A binder to this site on an archaeal reverse transcriptase domain-containing protein faces a mixed chemical problem. The surface is mostly helical, with methionines and branched aliphatic side chains lying beside charged ones, and covering the greasy part risks stripping water from its polar neighbours.

The target sequence was: MIAVDTKSAYDCIEADMRAIVGDMAPAMLRKRLRDVHADVANLTREDLEKIVVLLRDRTFPSILGADGAQAKAVQYLAWIGDGP

The starting nanobody was: QWQLVESGGGLVQAGGSLRLSCTASGFTFSPDLTGWYRQTAGNEREWVALIAINGYTNYADSVKGRFTISRDNAKNTVYLQMNSLKPEDTAVYYCTAMFFLTDEGDDPYWGQGTPVTVSS

The two are predicted to dock like this:
Amino acid sequence: MIAVDTKSAYDCIEADMRAIVGDMAPAMLRKRLRDVHADVANLTREDLEKIVVLLRDRTFPSILGADGAQAKAVQYLAWIGDGP
Amino acid sequence: QWQLVESGGGLVQAGGSLRLSCTASGFTFSPDLTGWYRQTAGNEREWVALIAINGYTNYADSVKGRFTISRDNAKNTVYLQMNSLKPEDTAVYYCTAMFFLTDEGDDPYWGQGTPVTVSS
């Protein structure tokens, strides 16, 4: 899946995370938004890519293992695409 | 300082059951996520199960229907009930806790591990 825009990619990532951790997913993503000093209203593709890297490095290894974390990052970056 | 202590491991015959415990000391045990992992010699840790603070649970496909994670907040303890054990479940089992609300860090806390051996 390649999302139409950055917000759509964010929503797809949140939905996938809900399948893993349930209703904690929005809060976990809001933490990463704070880490990159962004909010959903002004979210850029570059900030979302930084969020995916944080998910890969800080969030998912403890949940999915190193290989699972890498696989999710590849998947999520593909959803963000090349962007404009 | 947080410390997580796993217990309940041991030797069991295939088809048997064990209940692992993960008890926190130092604080009220309210992690945003608690998980169980297992590791065999020479391999990376494999995720087994998780429980979120809101009660949501999820399991690796290899243990679905056989393992149940649960939490007792009064005892600061998370449990892993392991039923219908197979030799391939043999591993050292670790619990971990993740606190995503703190701005100081998001490194997980890990226990020291409890070994489980399932003989055929």

All structures were computed, and each substitution's effect was inferred from the predicted interface rather than measured. Numbering is sequential along each chain, not by an antibody scheme.

The first design made Y56W+T102S, in CDR2 and CDR3 of a starting nanobody whose pose was too uncertain to assign contacts. It was predicted to grip the target about as tightly as the start. It could not be placed reliably either, and the start remained the parent, the best design so far.

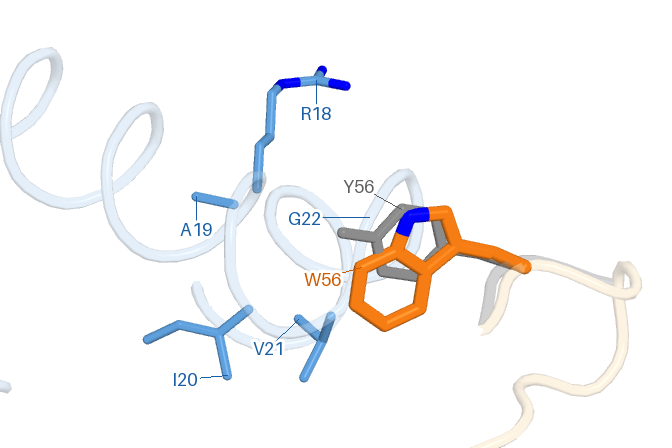
Y56W near target Arg18 to Gly22, with the old side chain gray, the new one orange and target residues blue. Throughout, dashed lines are the polar contacts of just the one model drawn; the description keeps to bonds found in a majority of the models.

N54H changed another CDR2 residue with no assignable partner. Predicted binding improved, and this design became the parent. A definite pose emerged, although the new histidine only grazed target Met24, too little to explain the gain.

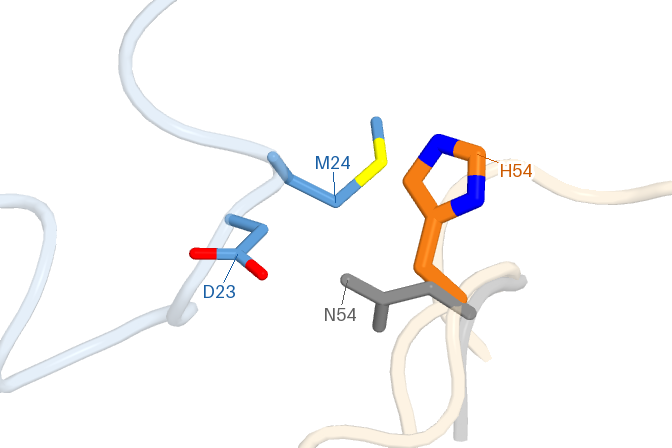
N54H beside target Asp23 and Met24.

P108L replaced a CDR3 proline resting against target Ser62. The computed outcome was a loss. The pose became uncertain, perhaps because the proline's rigidity had helped shape the loop.

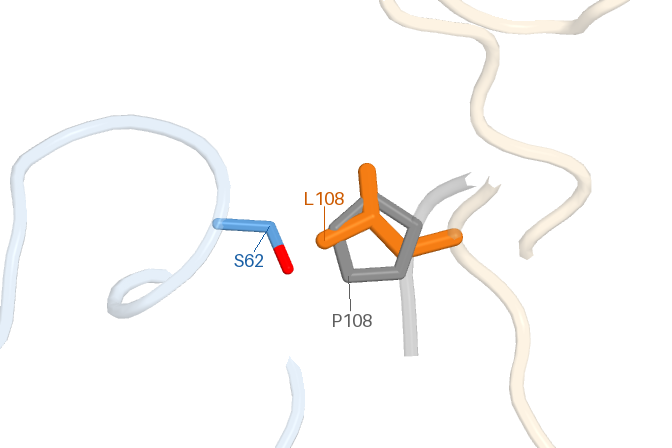
P108L laid onto the parent's pose, beside target Ser62.

Y56F+N58W altered two CDR2 residues that hydrogen-bonded to the target backbone, Tyr56 at Ala19 and Asn58 at Ala19 and Ile20. The tyrosine also lay across target Ile20, Val21 and Gly22. With both substitutions in place, modelled engagement was far worse than the parent's. No reliable pose survived, and the blame could not yet be divided.

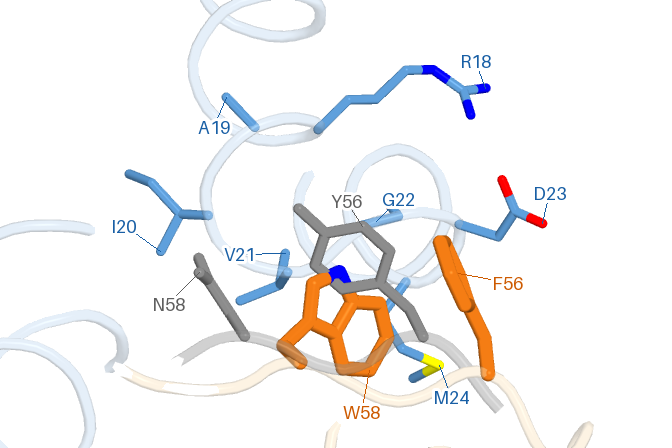
Y56F+N58W along target Arg18 to Met24.

H54N+N58W+G105D changed the histidine near target Met24, the backbone-bonding asparagine, and a CDR3 glycine with no consistent partner. The predicted grip was loosened. Again the binder could not be placed, leaving no contacts to interpret.

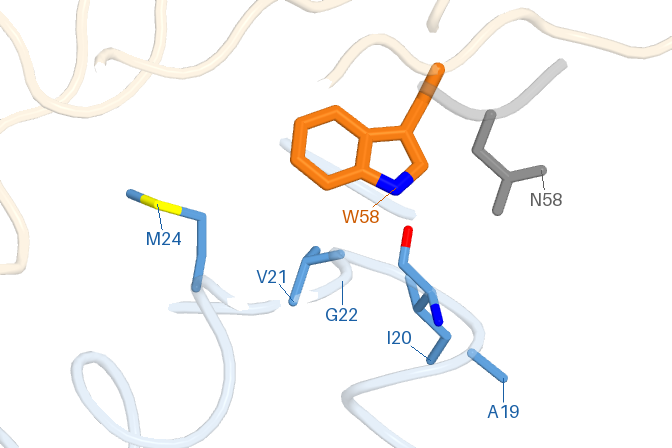
N58W near target Ala19 to Gly22 and Met24.

N58W was then made alone, removing the amide that bonded to target Ala19 and Ile20. It was predicted to weaken binding greatly. This substitution was therefore enough to unsettle the pose, probably because this parent's arrangement relied on those bonds and could not accommodate an indole.

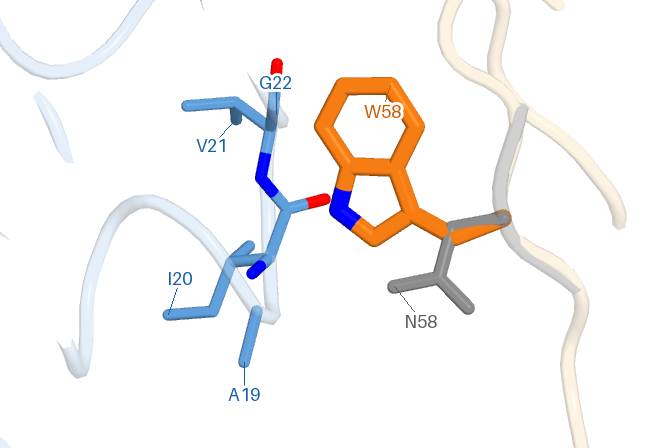
N58W laid onto the parent's pose, beside target Ala19 to Gly22.

L50T shortened a CDR2 leucine that only brushed target Ile20 and Ile63. The binder was expected to hold about as tightly as the parent, which was kept. The threonine bonded to the backbone of target Ser62 and touched Ile63, while binder Trp47 settled against target Ile63 to Gly65. Those gains were apparently offset, as binder Asn58 lost its bond to target Ile20, Leu101 its contact with Met24, and Asp103 its salt bridge to Lys31.

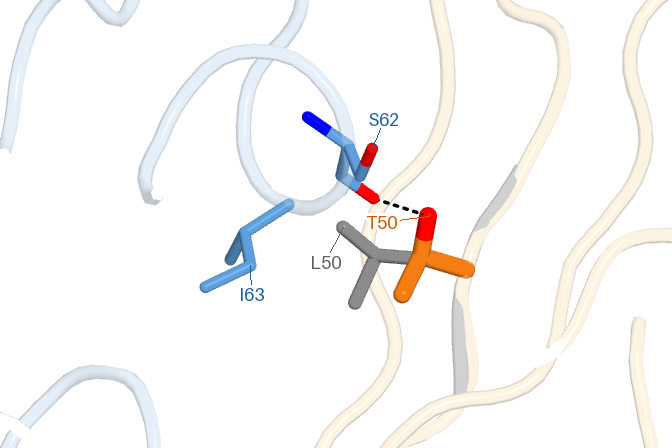
L50T beside target Ser62 and Ile63, with the parent laid onto the new pose.

M98G+P108N replaced two CDR3 residues that both leaned on target Ser62. Predicted binding declined. The asparagine hydrogen-bonded to that serine, but the glycine made no lasting contact, binder Asp103 lost its salt bridge, and binder Glu44 approached the like charge of target Asp67. A more flexible loop may also have contributed.

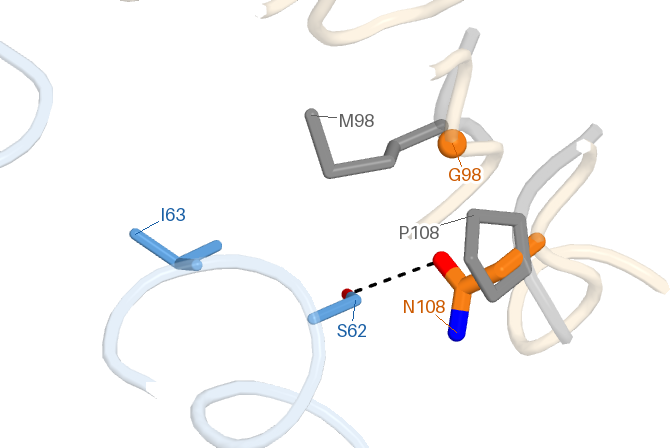
M98G+P108N beside target Ser62 and Ile63.

L101S+P108E removed a leucine lying on target Met24, Ala27 and Met28, along with the proline at target Ser62. The result was a loss of modelled engagement. No dependable pose remained; giving up nonpolar contact is a plausible cause, though replacing the proline alone had already been costly.

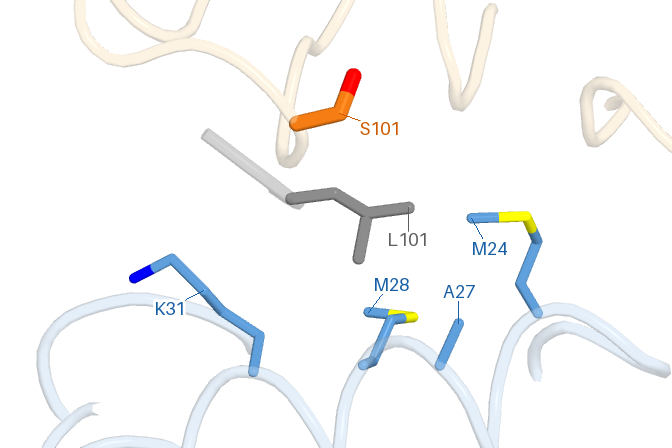
L101S laid onto the parent's pose, near target Met24, Ala27, Met28 and Lys31.

N58Y+F100H changed the backbone-bonding asparagine and a CDR3 phenylalanine nestled among target Met28, Thr59 and Ile63. The target was predicted to be engaged far worse than by the parent. The pose was lost, possibly through bulk at binder position 58, a more polar ring at 100, or both.

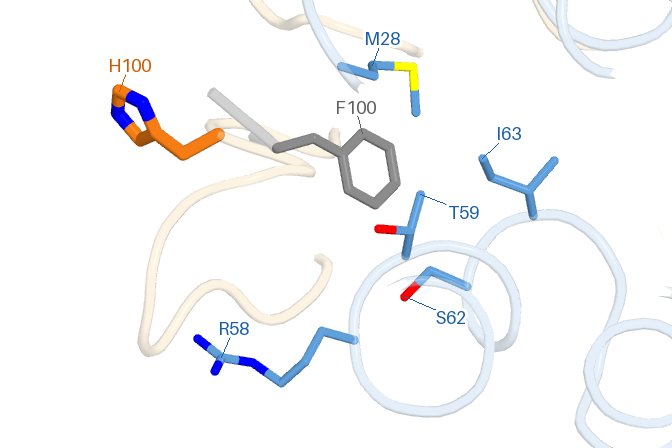
F100H laid onto the parent's pose, among target Met28, Thr59 and Ile63.

Y56F+T102S removed the hydroxyl from the tyrosine bonded to target Ala19 and trimmed a threonine that skimmed target Lys31. The computed grip stayed about as it was, and so the parent stood. The phenylalanine still covered target Ile20 to Gly22, suggesting that the ring mattered more than the hydrogen bond.

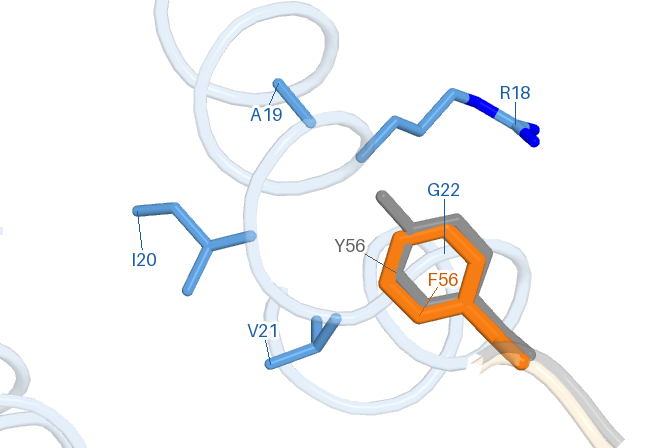
Y56F beside target Arg18 to Gly22.

L50T+Y56F+F100Y changed the leucine near target Ile63, the tyrosine at target Ala19 and the phenylalanine on target Met28. Together they were predicted to strengthen binding, and all were carried forward. Binder Thr50 bonded to the backbone of target Ser62, and Tyr100 to that of target Arg58. Binder Leu33 gained contact with target Met24 and Met28, and Trp47 with Ile63, while binder Tyr37 and Pro108 let go of target Ser62. The interface seems to have resettled, so no single substitution can take the credit.

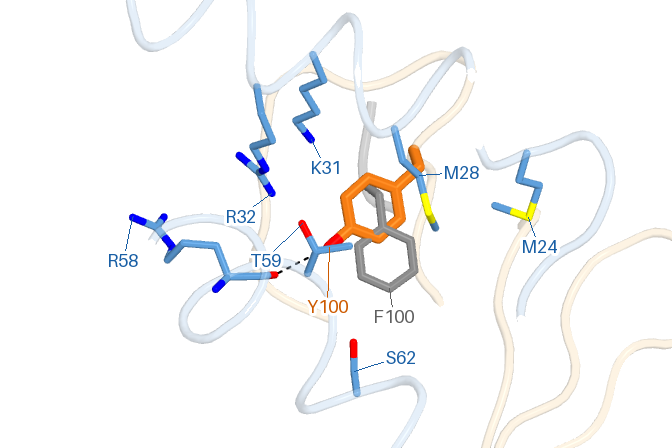
F100Y among target Met28, Lys31, Arg58 and Thr59.

D32W+D103W replaced a CDR1 aspartate against target Met24 and a CDR3 aspartate now just reaching target Lys31. The binder was predicted to grip more loosely than the parent. The tryptophans found no new partners, and binder Leu33, Ile53 and Phe56 each lost some packing, as though the added bulk had displaced them.

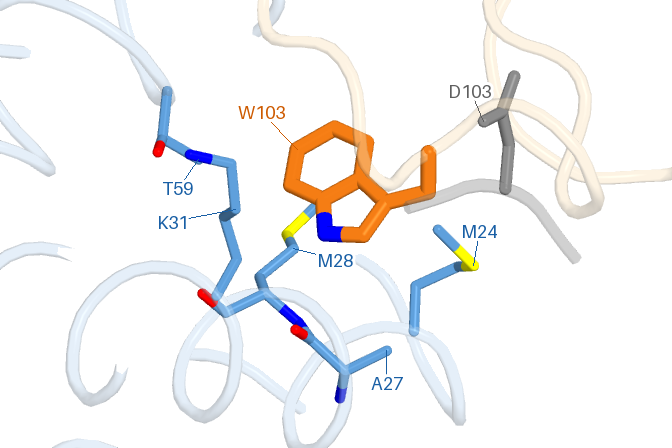
D103W near target Ala27, Met28 and Lys31, with the parent laid onto the new pose.

M98S+Y100N shrank a methionine lightly touching target Ser62 and the tyrosine spanning target Met28, Lys31, Arg58 and Thr59. Modelled binding declined. The serine had no stable partner and the asparagine kept only target Met28, so losing the aromatic surface was a likely cost.

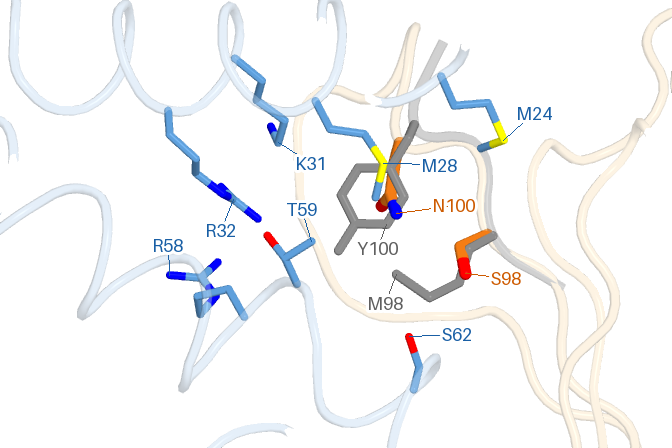
M98S+Y100N near target Met28, Lys31, Thr59 and Ser62.

N58W+D103N changed the aspartate near target Lys31 and binder Asn58, which in this parent lay against target Ile63 and Leu64 without its earlier backbone bonds. The predicted outcome was an improvement, giving a new parent. The tryptophan bonded to the backbone of target Ile20 and packed against Val21 and Ile63. Binder Asn103 bonded to target Arg34, and binder Asp107 paired with target Lys31. The resettled interface probably made room for an indole that had been damaging before, although D103N may share the credit.

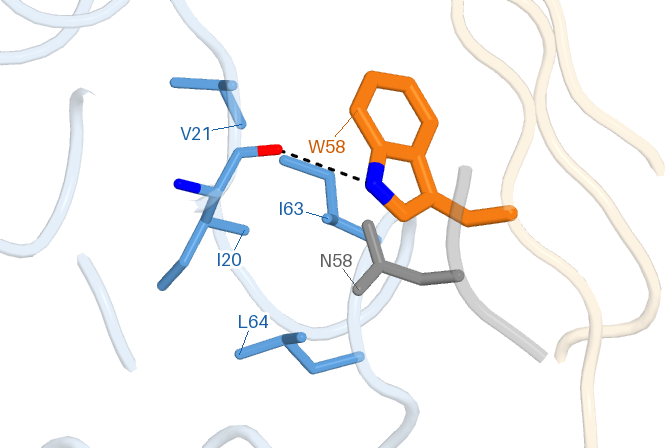
N58W among target Ile20, Val21, Ile63 and Leu64.

H54N+G105D altered a histidine that by now had no regular contact and a glycine grazing target Lys31. The computed grip tightened, and both substitutions were kept. The restored asparagine bonded to the backbone of target Val21 and lay against Met24, and binder Ile53 and Phe56 gained packing. The new aspartate found no steady partner, and binder Asp107 lost salt bridges to target Lys31 and Arg32, so a closer CDR2 fit is the likelier explanation.

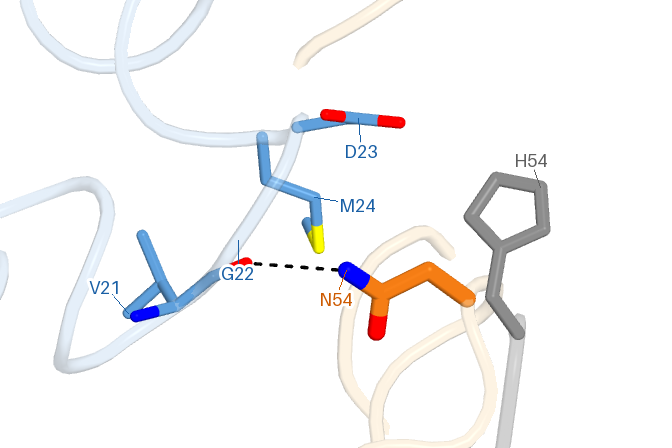
H54N beside target Val21 to Met24.

T50R+D106E lengthened the threonine bonded to target Ser62 and an aspartate salt-bridged to target Arg32 and Arg58. The pair was predicted to weaken binding severely. No trustworthy pose remained; either longer side chain could have disrupted a closely spaced polar contact.

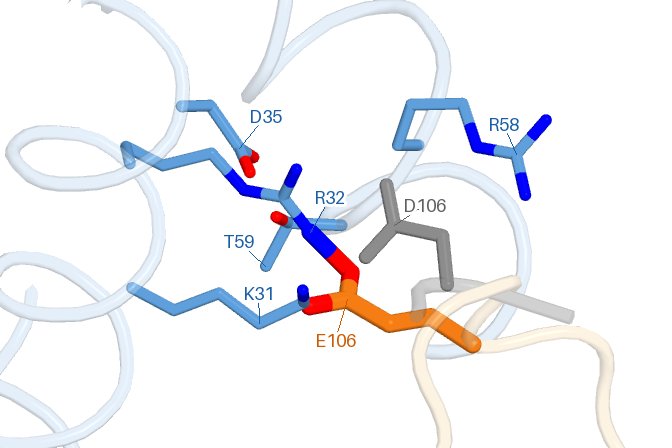
D106E near target Arg32, Asp35 and Arg58.

M98E+Y100F changed the methionine brushing target Ser62 and the tyrosine, which now rested only on target Met28. The binder was predicted to grip more tightly than the parent, and both substitutions were retained. The glutamate hydrogen-bonded to target Ser62 while the phenylalanine kept the methionine contact. The new bond and the removal of an unused hydroxyl may both have helped, despite binder Glu104 coming near the like charge of target Asp35.

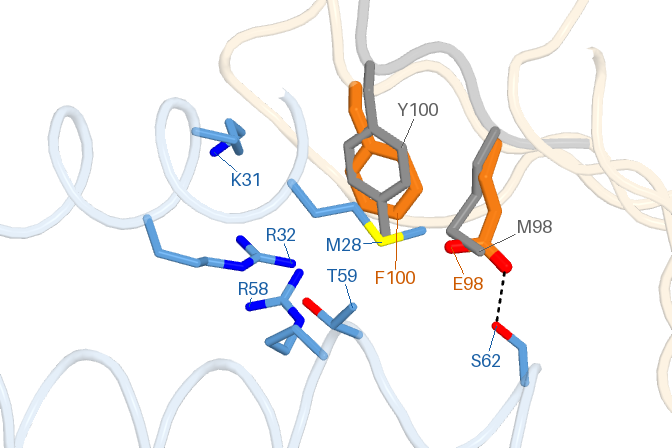
M98E+Y100F near target Met28, Thr59 and Ser62.

That design was the best overall, with a confidently modelled interface and far better predicted binding than the start. Binder positions 54 and 100 had reverted, leaving L50T+Y56F+N58W+M98E+D103N+G105D.

Its sequence was: QWQLVESGGGLVQAGGSLRLSCTASGFTFSPDLTGWYRQTAGNEREWVATIAINGFTWYADSVKGRFTISRDNAKNTVYLQMNSLKPEDTAVYYCTAEFFLTNEDDDPYWGQGTPVTVSS

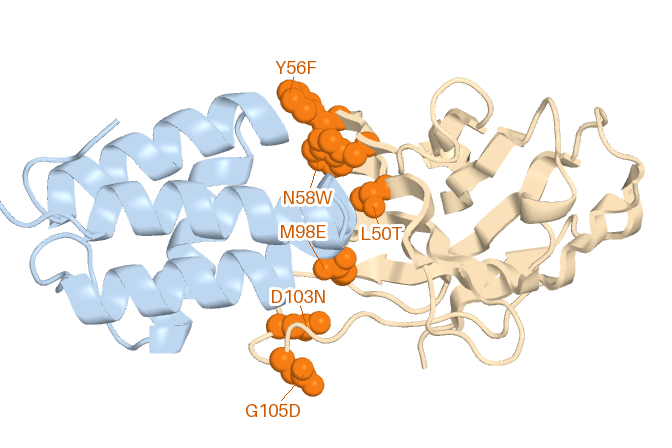
The final complex, with the target pale blue, the binder pale orange and side chains that differ from the start as orange spheres.

The predictions favored a binder that covered this target's nonpolar surface with rings: framework Trp47 over target Ser62 to Gly65, Phe56 over target Ile20 to Gly22, Trp58 against target Val21 and Ile63, and Phe100 on target Met28. Binder Leu33 and Ile53 added aliphatic packing. Around these they favored hydrogen bonds to the target backbone, from a small Thr50 to Ser62, Asn54 to Val21 and Trp58 to Ile20, with binder Glu98 also bonding to target Ser62. Acidic residues suited the basic edge, where binder Asp106 paired with target Arg32 and Arg58, and binder Asp107 with the latter.

Designs fared worse when they included a smaller polar residue at binder position 100, tryptophans at 32 and 103, longer side chains at 50 and 106, or a replacement for Pro108, although most of these were tested only in combination. Tryptophan at binder position 58 was favored only alongside other changes, so a substitution disfavored in one parent can be worth revisiting once its neighbours have moved.